# Mutating a nanobody against a Rhodobacterales HPt domain

The most distinctive residue at this site is a glutamate on a target helix, a negative charge among leucines and phenylalanines. The target is an HPt domain-containing protein from Rhodobacterales, and the binder is a nanobody. Every structure here is modelled, and every binding verdict is a prediction drawn from those models.

Target: MNWARVQDLRREVGEDAFSEVVALFLEETESVAQTLRAPSPATPLTPGDLEDLMHFLKGAALNLGFDELARLCQTAEVDARTGTSAEIDITPILNAYDQSKSDLLAGLPRLGAVA

Starting nanobody: QVQLVESGGGMVQPGGSLRLSCAASGFALSEYYNSWVRRAPGKGPEWVSTILSKSGYTSYADSVKGRFTISRDNAKNTLYLQMNSLKPEDTALYYCATSDDDDGGYPIHWGQGTQVTVSS

This is the structural model for those sequences.
Amino acid sequence: MNWARVQDLRREVGEDAFSEVVALFLEETESVAQTLRAPSPATPLTPGDLEDLMHFLKGAALNLGFDELARLCQTAEVDARTGTSAEIDITPILNAYDQSKSDLLAGLPRLGAVA
Amino acid sequence: QVQLVESGGGMVQPGGSLRLSCAASGFALSEYYNSWVRRAPGKGPEWVSTILSKSGYTSYADSVKGRFTISRDNAKNTLYLQMNSLKPEDTALYYCATSDDDDGGYPIHWGQGTQVTVSS
Repeated sequence: MNWARVQDLRREVGEDAFSEVVALFLEETESVAQTLRAPSPATPLTPGDLEDLMHFLKGAALNLGFDELARLCQTAEVDARTGTSAEIDITPILNAYDQSKSDLLAGLPRLGAVA
Repeated sequence: QVQLVESGGGMVQPGGSLRLSCAASGFALSEYYNSWVRRAPGKGPEWVSTILSKSGYTSYADSVKGRFTISRDNAKNTLYLQMNSLKPEDTALYYCATSDDDDGGYPIHWGQGTQVTVSS
């Protein structure tokens, strides 16, 4: 977890908006994580879909201080773009997401009311 | 320079439909993630739907899945939310939001919101 980034986000969006912005990113990233866990056979993910999903997760991860997730998503985005998407291992990405989300939620009450 | 303007809210009866619009200026919606977020009276924000920048992949909260449809018209630089089978619990202020997806850029851009009221 990059807690300095979390504090910067709080400063950038303001105290009043901070919990809203965090909630928005978590809800959107959770939807993507669920898609990756159980892709619909009726609407399979194309390499282009996977590239765009990895780019989205990378952006959200950087905002929330999920630096390990962001690094994994960057690699997967490049692999999807270069045509190696069939060999992308989603499991490390999902594990990093789950760990980072758990760490964020546990740490948010400890940030205090200062900022 | 960046501006998001929502419209299309109003009062409807349960089971009714509304189409929300979000006109963007100063940037191209297709280069960003576009979302609808709602805030019901006395509640925190609730994510409703997102459309991804390039692929146009769409996602929805479970509470609206099958009833709401997000879309984007890149030629008009406008985001839409088609809301069908509206319920009283859909009553909220609906915001369009866009997130810069280039290097995780910030700030997040928000519209002013448009009120949707579903009551008998």

Numbering is sequential along each chain, with no antibody scheme, and residues are the binder's unless marked as the target's. That glutamate is target E28, initially hydrogen-bonded to binder S35 and T50. "The parent" means the best design so far.

## 1. Y57->D

Swap in Y57->D and the nanobody is predicted to end up a far weaker binder. This CDR2 tyrosine rests against target L45 and L53, whereas the mutant cannot be placed reliably. A carboxylate probably suits those leucines poorly.

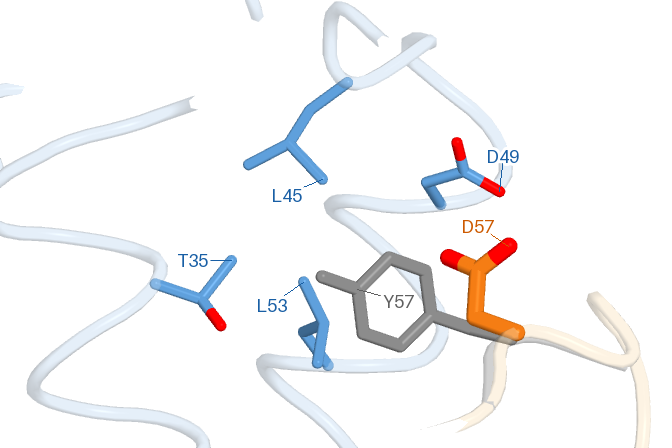
Y57->D overlaid on the parent's pose, with the old side chain gray, the new one orange and target L45, D49 and L53 blue. In every panel, a dashed line is a polar contact in that particular model; the text follows the consensus of the predictions, so the two can differ.

## 2. S99->R

Introduced into CDR3, S99->R is a predicted improvement. Serine only grazes target F25, while arginine lies against it and forms a salt bridge with target E28. Reach and complementary charge probably both help. This mutant becomes the parent.

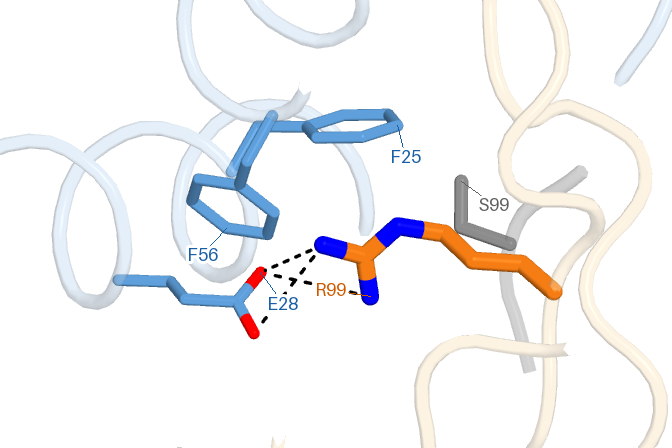
S99->R beside target F25, E28 and F56.

## 3. P107->F

If P107->F is made, predicted binding is comparable. The CDR3 proline has no persistent contact. Phenylalanine reaches target L24, but framework W110 loses that leucine, so the changes may cancel. The parent keeps proline.

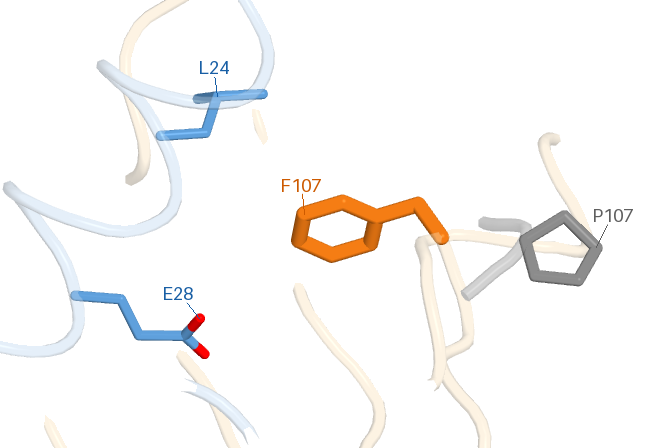
P107->F near target L24 and E28, with the parent overlaid on the mutant's pose.

## 4. Y106->N

The way I read the prediction, Y106->N is a loss for binding. The CDR3 tyrosine leans on target E12 and V13, while asparagine makes no lasting contact, probably being too short and polar.

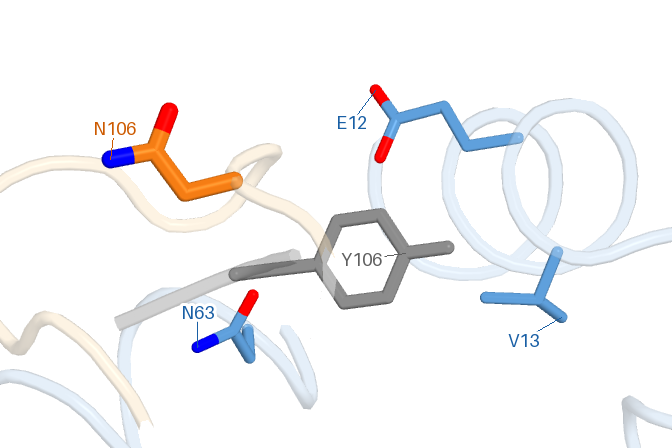
Y106->N with target E12, V13 and N63.

## 5. R99->Y

R99->Y seems to diminish modelled affinity sharply. Tyrosine still meets target F25 and hydrogen-bonds to target E28, but the salt bridge is gone. I infer that a neutral donor cannot replace the charge.

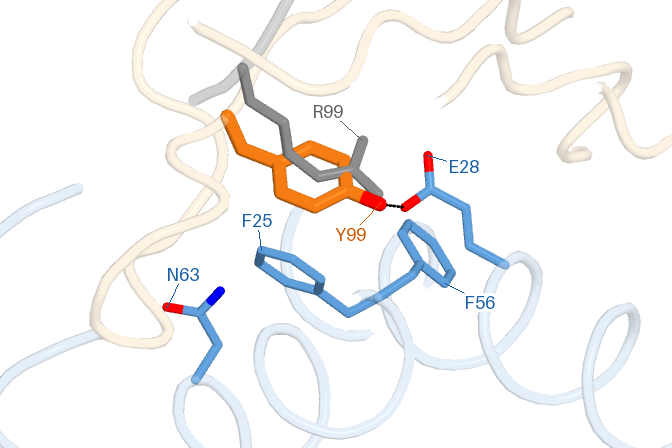
R99->Y among target F25, E28, F56 and N63.

## 6. D101->T

Relative to the parent, D101->T hardly alters the predicted association. A backbone hydrogen bond from CDR3 to target H55 fades to a glancing touch, perhaps offset by new packing from binder R99 and Y106. The mutation is not kept.

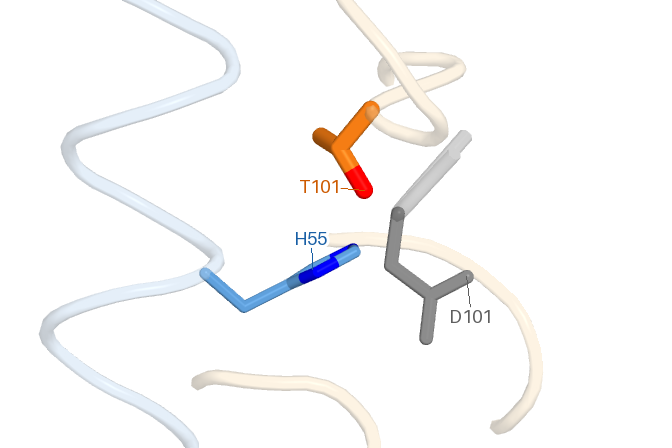
D101->T next to target H55.

## 7. L52->Y, D101->V and Y106->M

Swap in L52->Y, D101->V and Y106->M together and you get a stronger predicted binder. In CDR2, tyrosine keeps leucine's contacts with target L53 and F56, drops target D52 and adds a hydrogen bond to target E28. V101 preserves the backbone bond to target H55. M106 trades target E12 and V13 for target L9, F25 and N63, a largely hydrophobic patch that should suit a flexible, nonpolar chain.

Elsewhere, D103 gains a backbone bond to target N63, while V37 and W110 leave target L24 and R99 leaves target F25. No single mutation can take the credit, and all three carry forward.

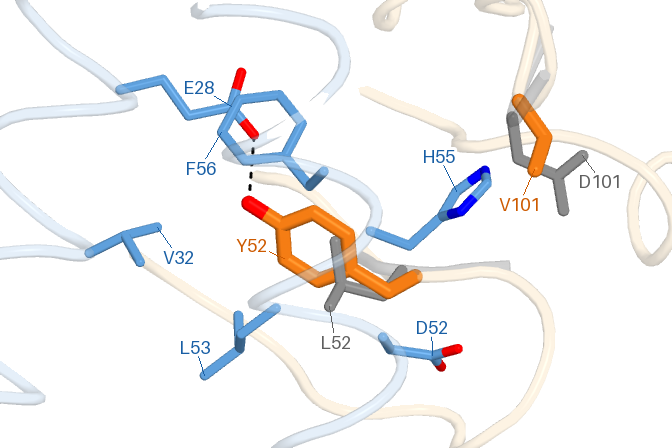
L52->Y and D101->V with target E28, L53, H55 and F56.

## 8. R99->H

Introduced into this parent, R99->H is a computed setback. The salt bridge to target E28 disappears, and histidine finds no stable partner. Shorter and mostly neutral, it is probably a poor substitute for arginine.

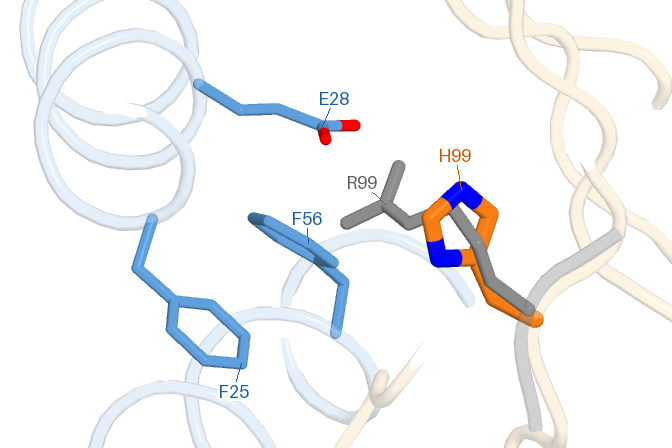
R99->H near target F25, E28 and F56.

## 9. Y57->I

If Y57->I is made, binding is expected to be comparable. Isoleucine gives up target L45 but holds target D49 and L53, suggesting that an aromatic ring is optional here. Tyrosine stays in the parent.

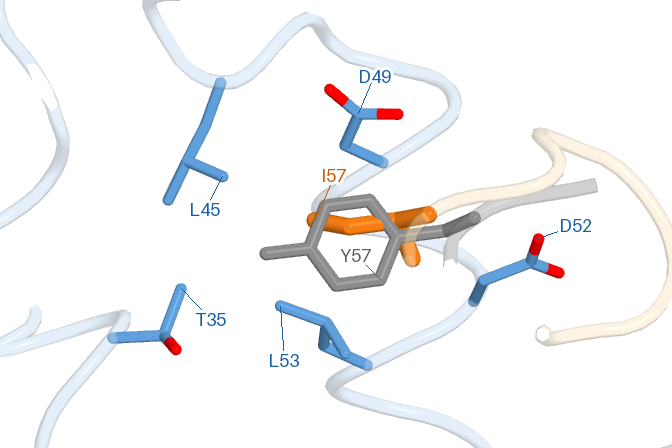
Y57->I beside target L45, D49 and L53.

## 10. Y52->W

As I see it, Y52->W is a large predicted loss. Tryptophan retains target L53 and F56 and adds target V32 and D52, but forfeits the hydrogen bond to target E28. Framework Y60 also loses its backbone bond to target S31, so the larger ring may disturb how the nanobody sits.

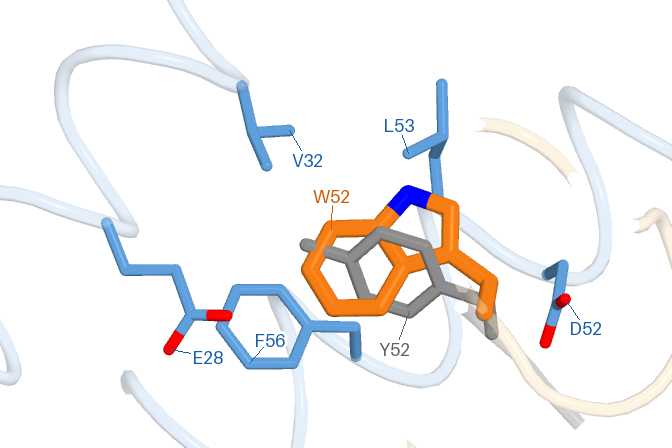
Y52->W among target E28, V32, D52, L53 and F56.

## 11. Y57->G

Y57->G seems to cut computed affinity severely. Tyrosine covers target L45, D49 and L53, whereas glycine merely brushes target D49 and D52. Nearby S55 loses its packing against target D52 too. Removing the side chain probably uncovers the leucines and loosens CDR2.

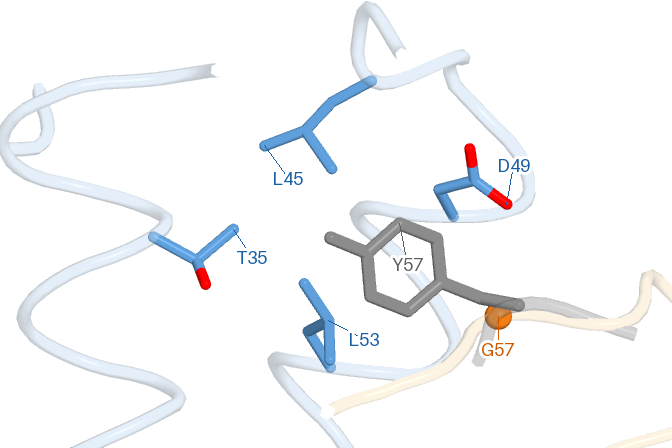
Y57->G with target T35, L45, D49 and L53.

## 12. Y33->H, Y57->L and G104->Y

Relative to the parent, Y33->H, Y57->L and G104->Y together greatly weaken the modelled association. H33 in CDR1 keeps target F56, and L57 makes the same contacts as the tolerated isoleucine. In CDR3, G104 only skims the surface, while Y104 presses on target L62 and makes a backbone bond to target N63 as D103 loses its own. I suspect that rearrangement, but the mutations' effects cannot be separated.

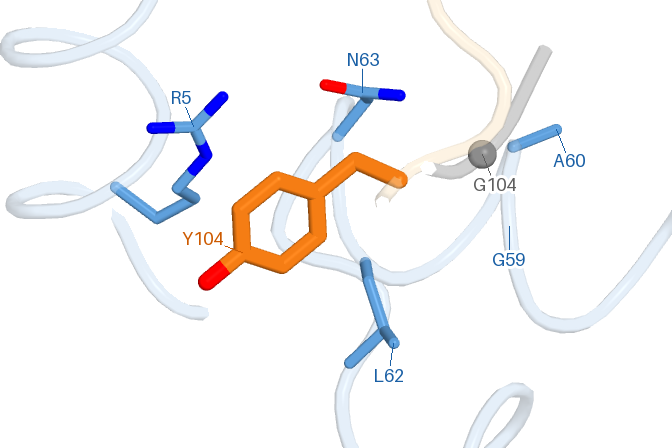
G104->Y near target G59, A60, L62 and N63.

## 13. G104->L

Swap in G104->L alone and the result is a weaker predicted binder. Leucine settles against target G59 and makes a backbone bond to target N63, but binder D103 and M106 both lose that asparagine. Glycine's small size may let its neighbours sit properly.

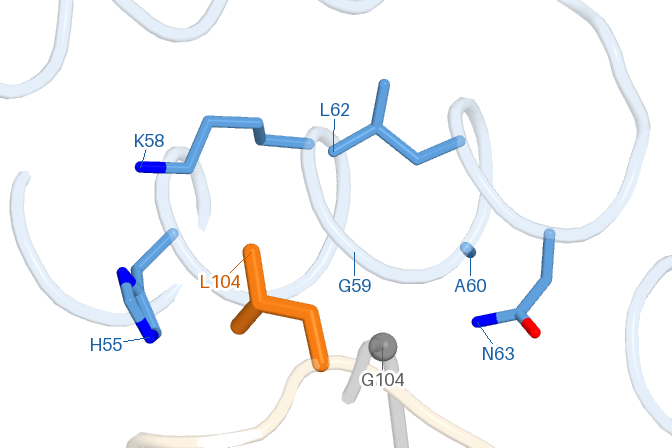
G104->L beside target G59, A60, L62 and N63.

## 14. Y57->W

Introduced into CDR2, Y57->W is a setback for predicted binding. Tryptophan keeps target L45, D49 and L53 and also reaches target T35 and T43. The contacts don't explain the decline.

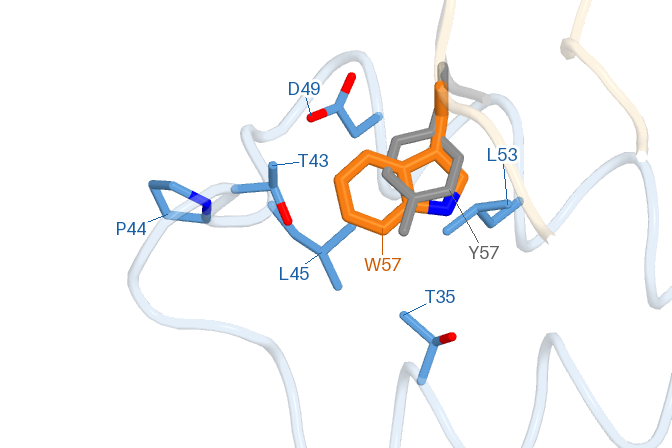
Y57->W with target T35, T43, L45, D49 and L53.

## 15. P107->F

If P107->F is made in the current parent, binding is expected to be better. Phenylalanine again meets target L24 where proline makes no regular contact, and framework V37 returns to that leucine. Unlike in mutant 3, W110 has already let go of it, which may be why the ring now brings a net gain. This mutant becomes the parent.

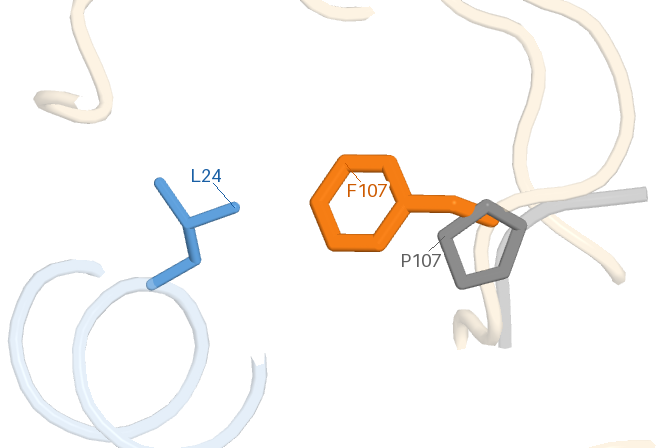
P107->F next to target L24.

## 16. S55->G, V101->I and G105->R

To my eye, combining S55->G, V101->I and G105->R is a heavy loss for modelled binding. In CDR2, G55 loses serine's hydrogen bonds and packing with target D52. In CDR3, I101 loses the backbone bond to target H55, and R105, like the glycine before it, makes only fleeting contact. F107 also slips off target L24. The blame cannot be assigned to one mutation, and none is kept.

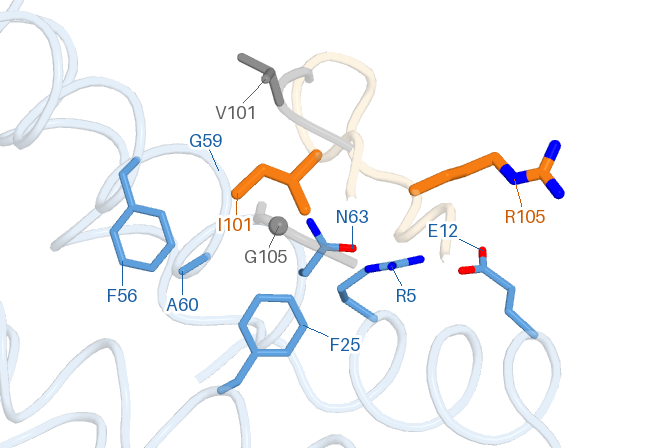
G105->R and V101->I near target R5, E12, F56 and N63, with the parent overlaid on the mutant's pose.

## What this target wants

The best design is mutant 15, predicted to bind far better than the start. It carries L52->Y, S99->R, D101->V, Y106->M and P107->F.

Final nanobody: QVQLVESGGGMVQPGGSLRLSCAASGFALSEYYNSWVRRAPGKGPEWVSTIYSKSGYTSYADSVKGRFTISRDNAKNTLYLQMNSLKPEDTALYYCATRDVDDGGMFIHWGQGTQVTVSS

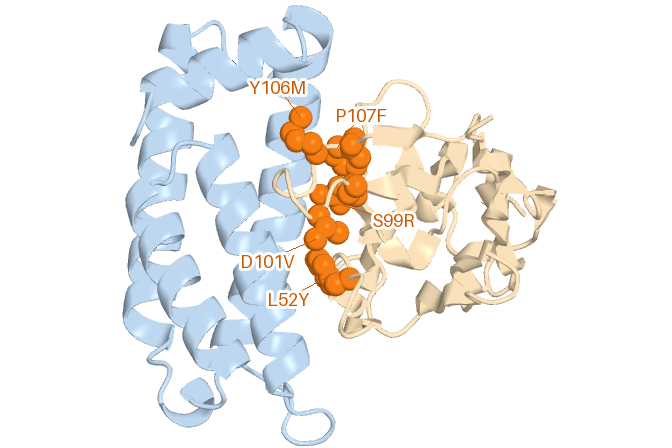
The final complex, with the target pale blue, the binder pale orange and side chains that differ from the start as orange spheres.

The predictions favor giving target E28 both a salt bridge from R99 and a hydrogen bond from Y52, whose ring also lies against target L53 and F56. They favor tyrosine or isoleucine at binder position 57, a sizeable hydrophobic residue such as methionine at 106, and glycine at 104. Phenylalanine at 107 covers target L24, though its benefit depends on the surrounding sequence.

The favored design also retains S55 on target D52, Y33 on target F56, R39 paired with target E20, and W47 along target E27, E28 and S31, although none is tested alone.

The predictions argue against histidine or tyrosine at 99, tryptophan at 52 or 57, aspartate or glycine at 57, asparagine at 106, and bulk at 104. As both tryptophans show, touching more of this target need not improve predicted binding.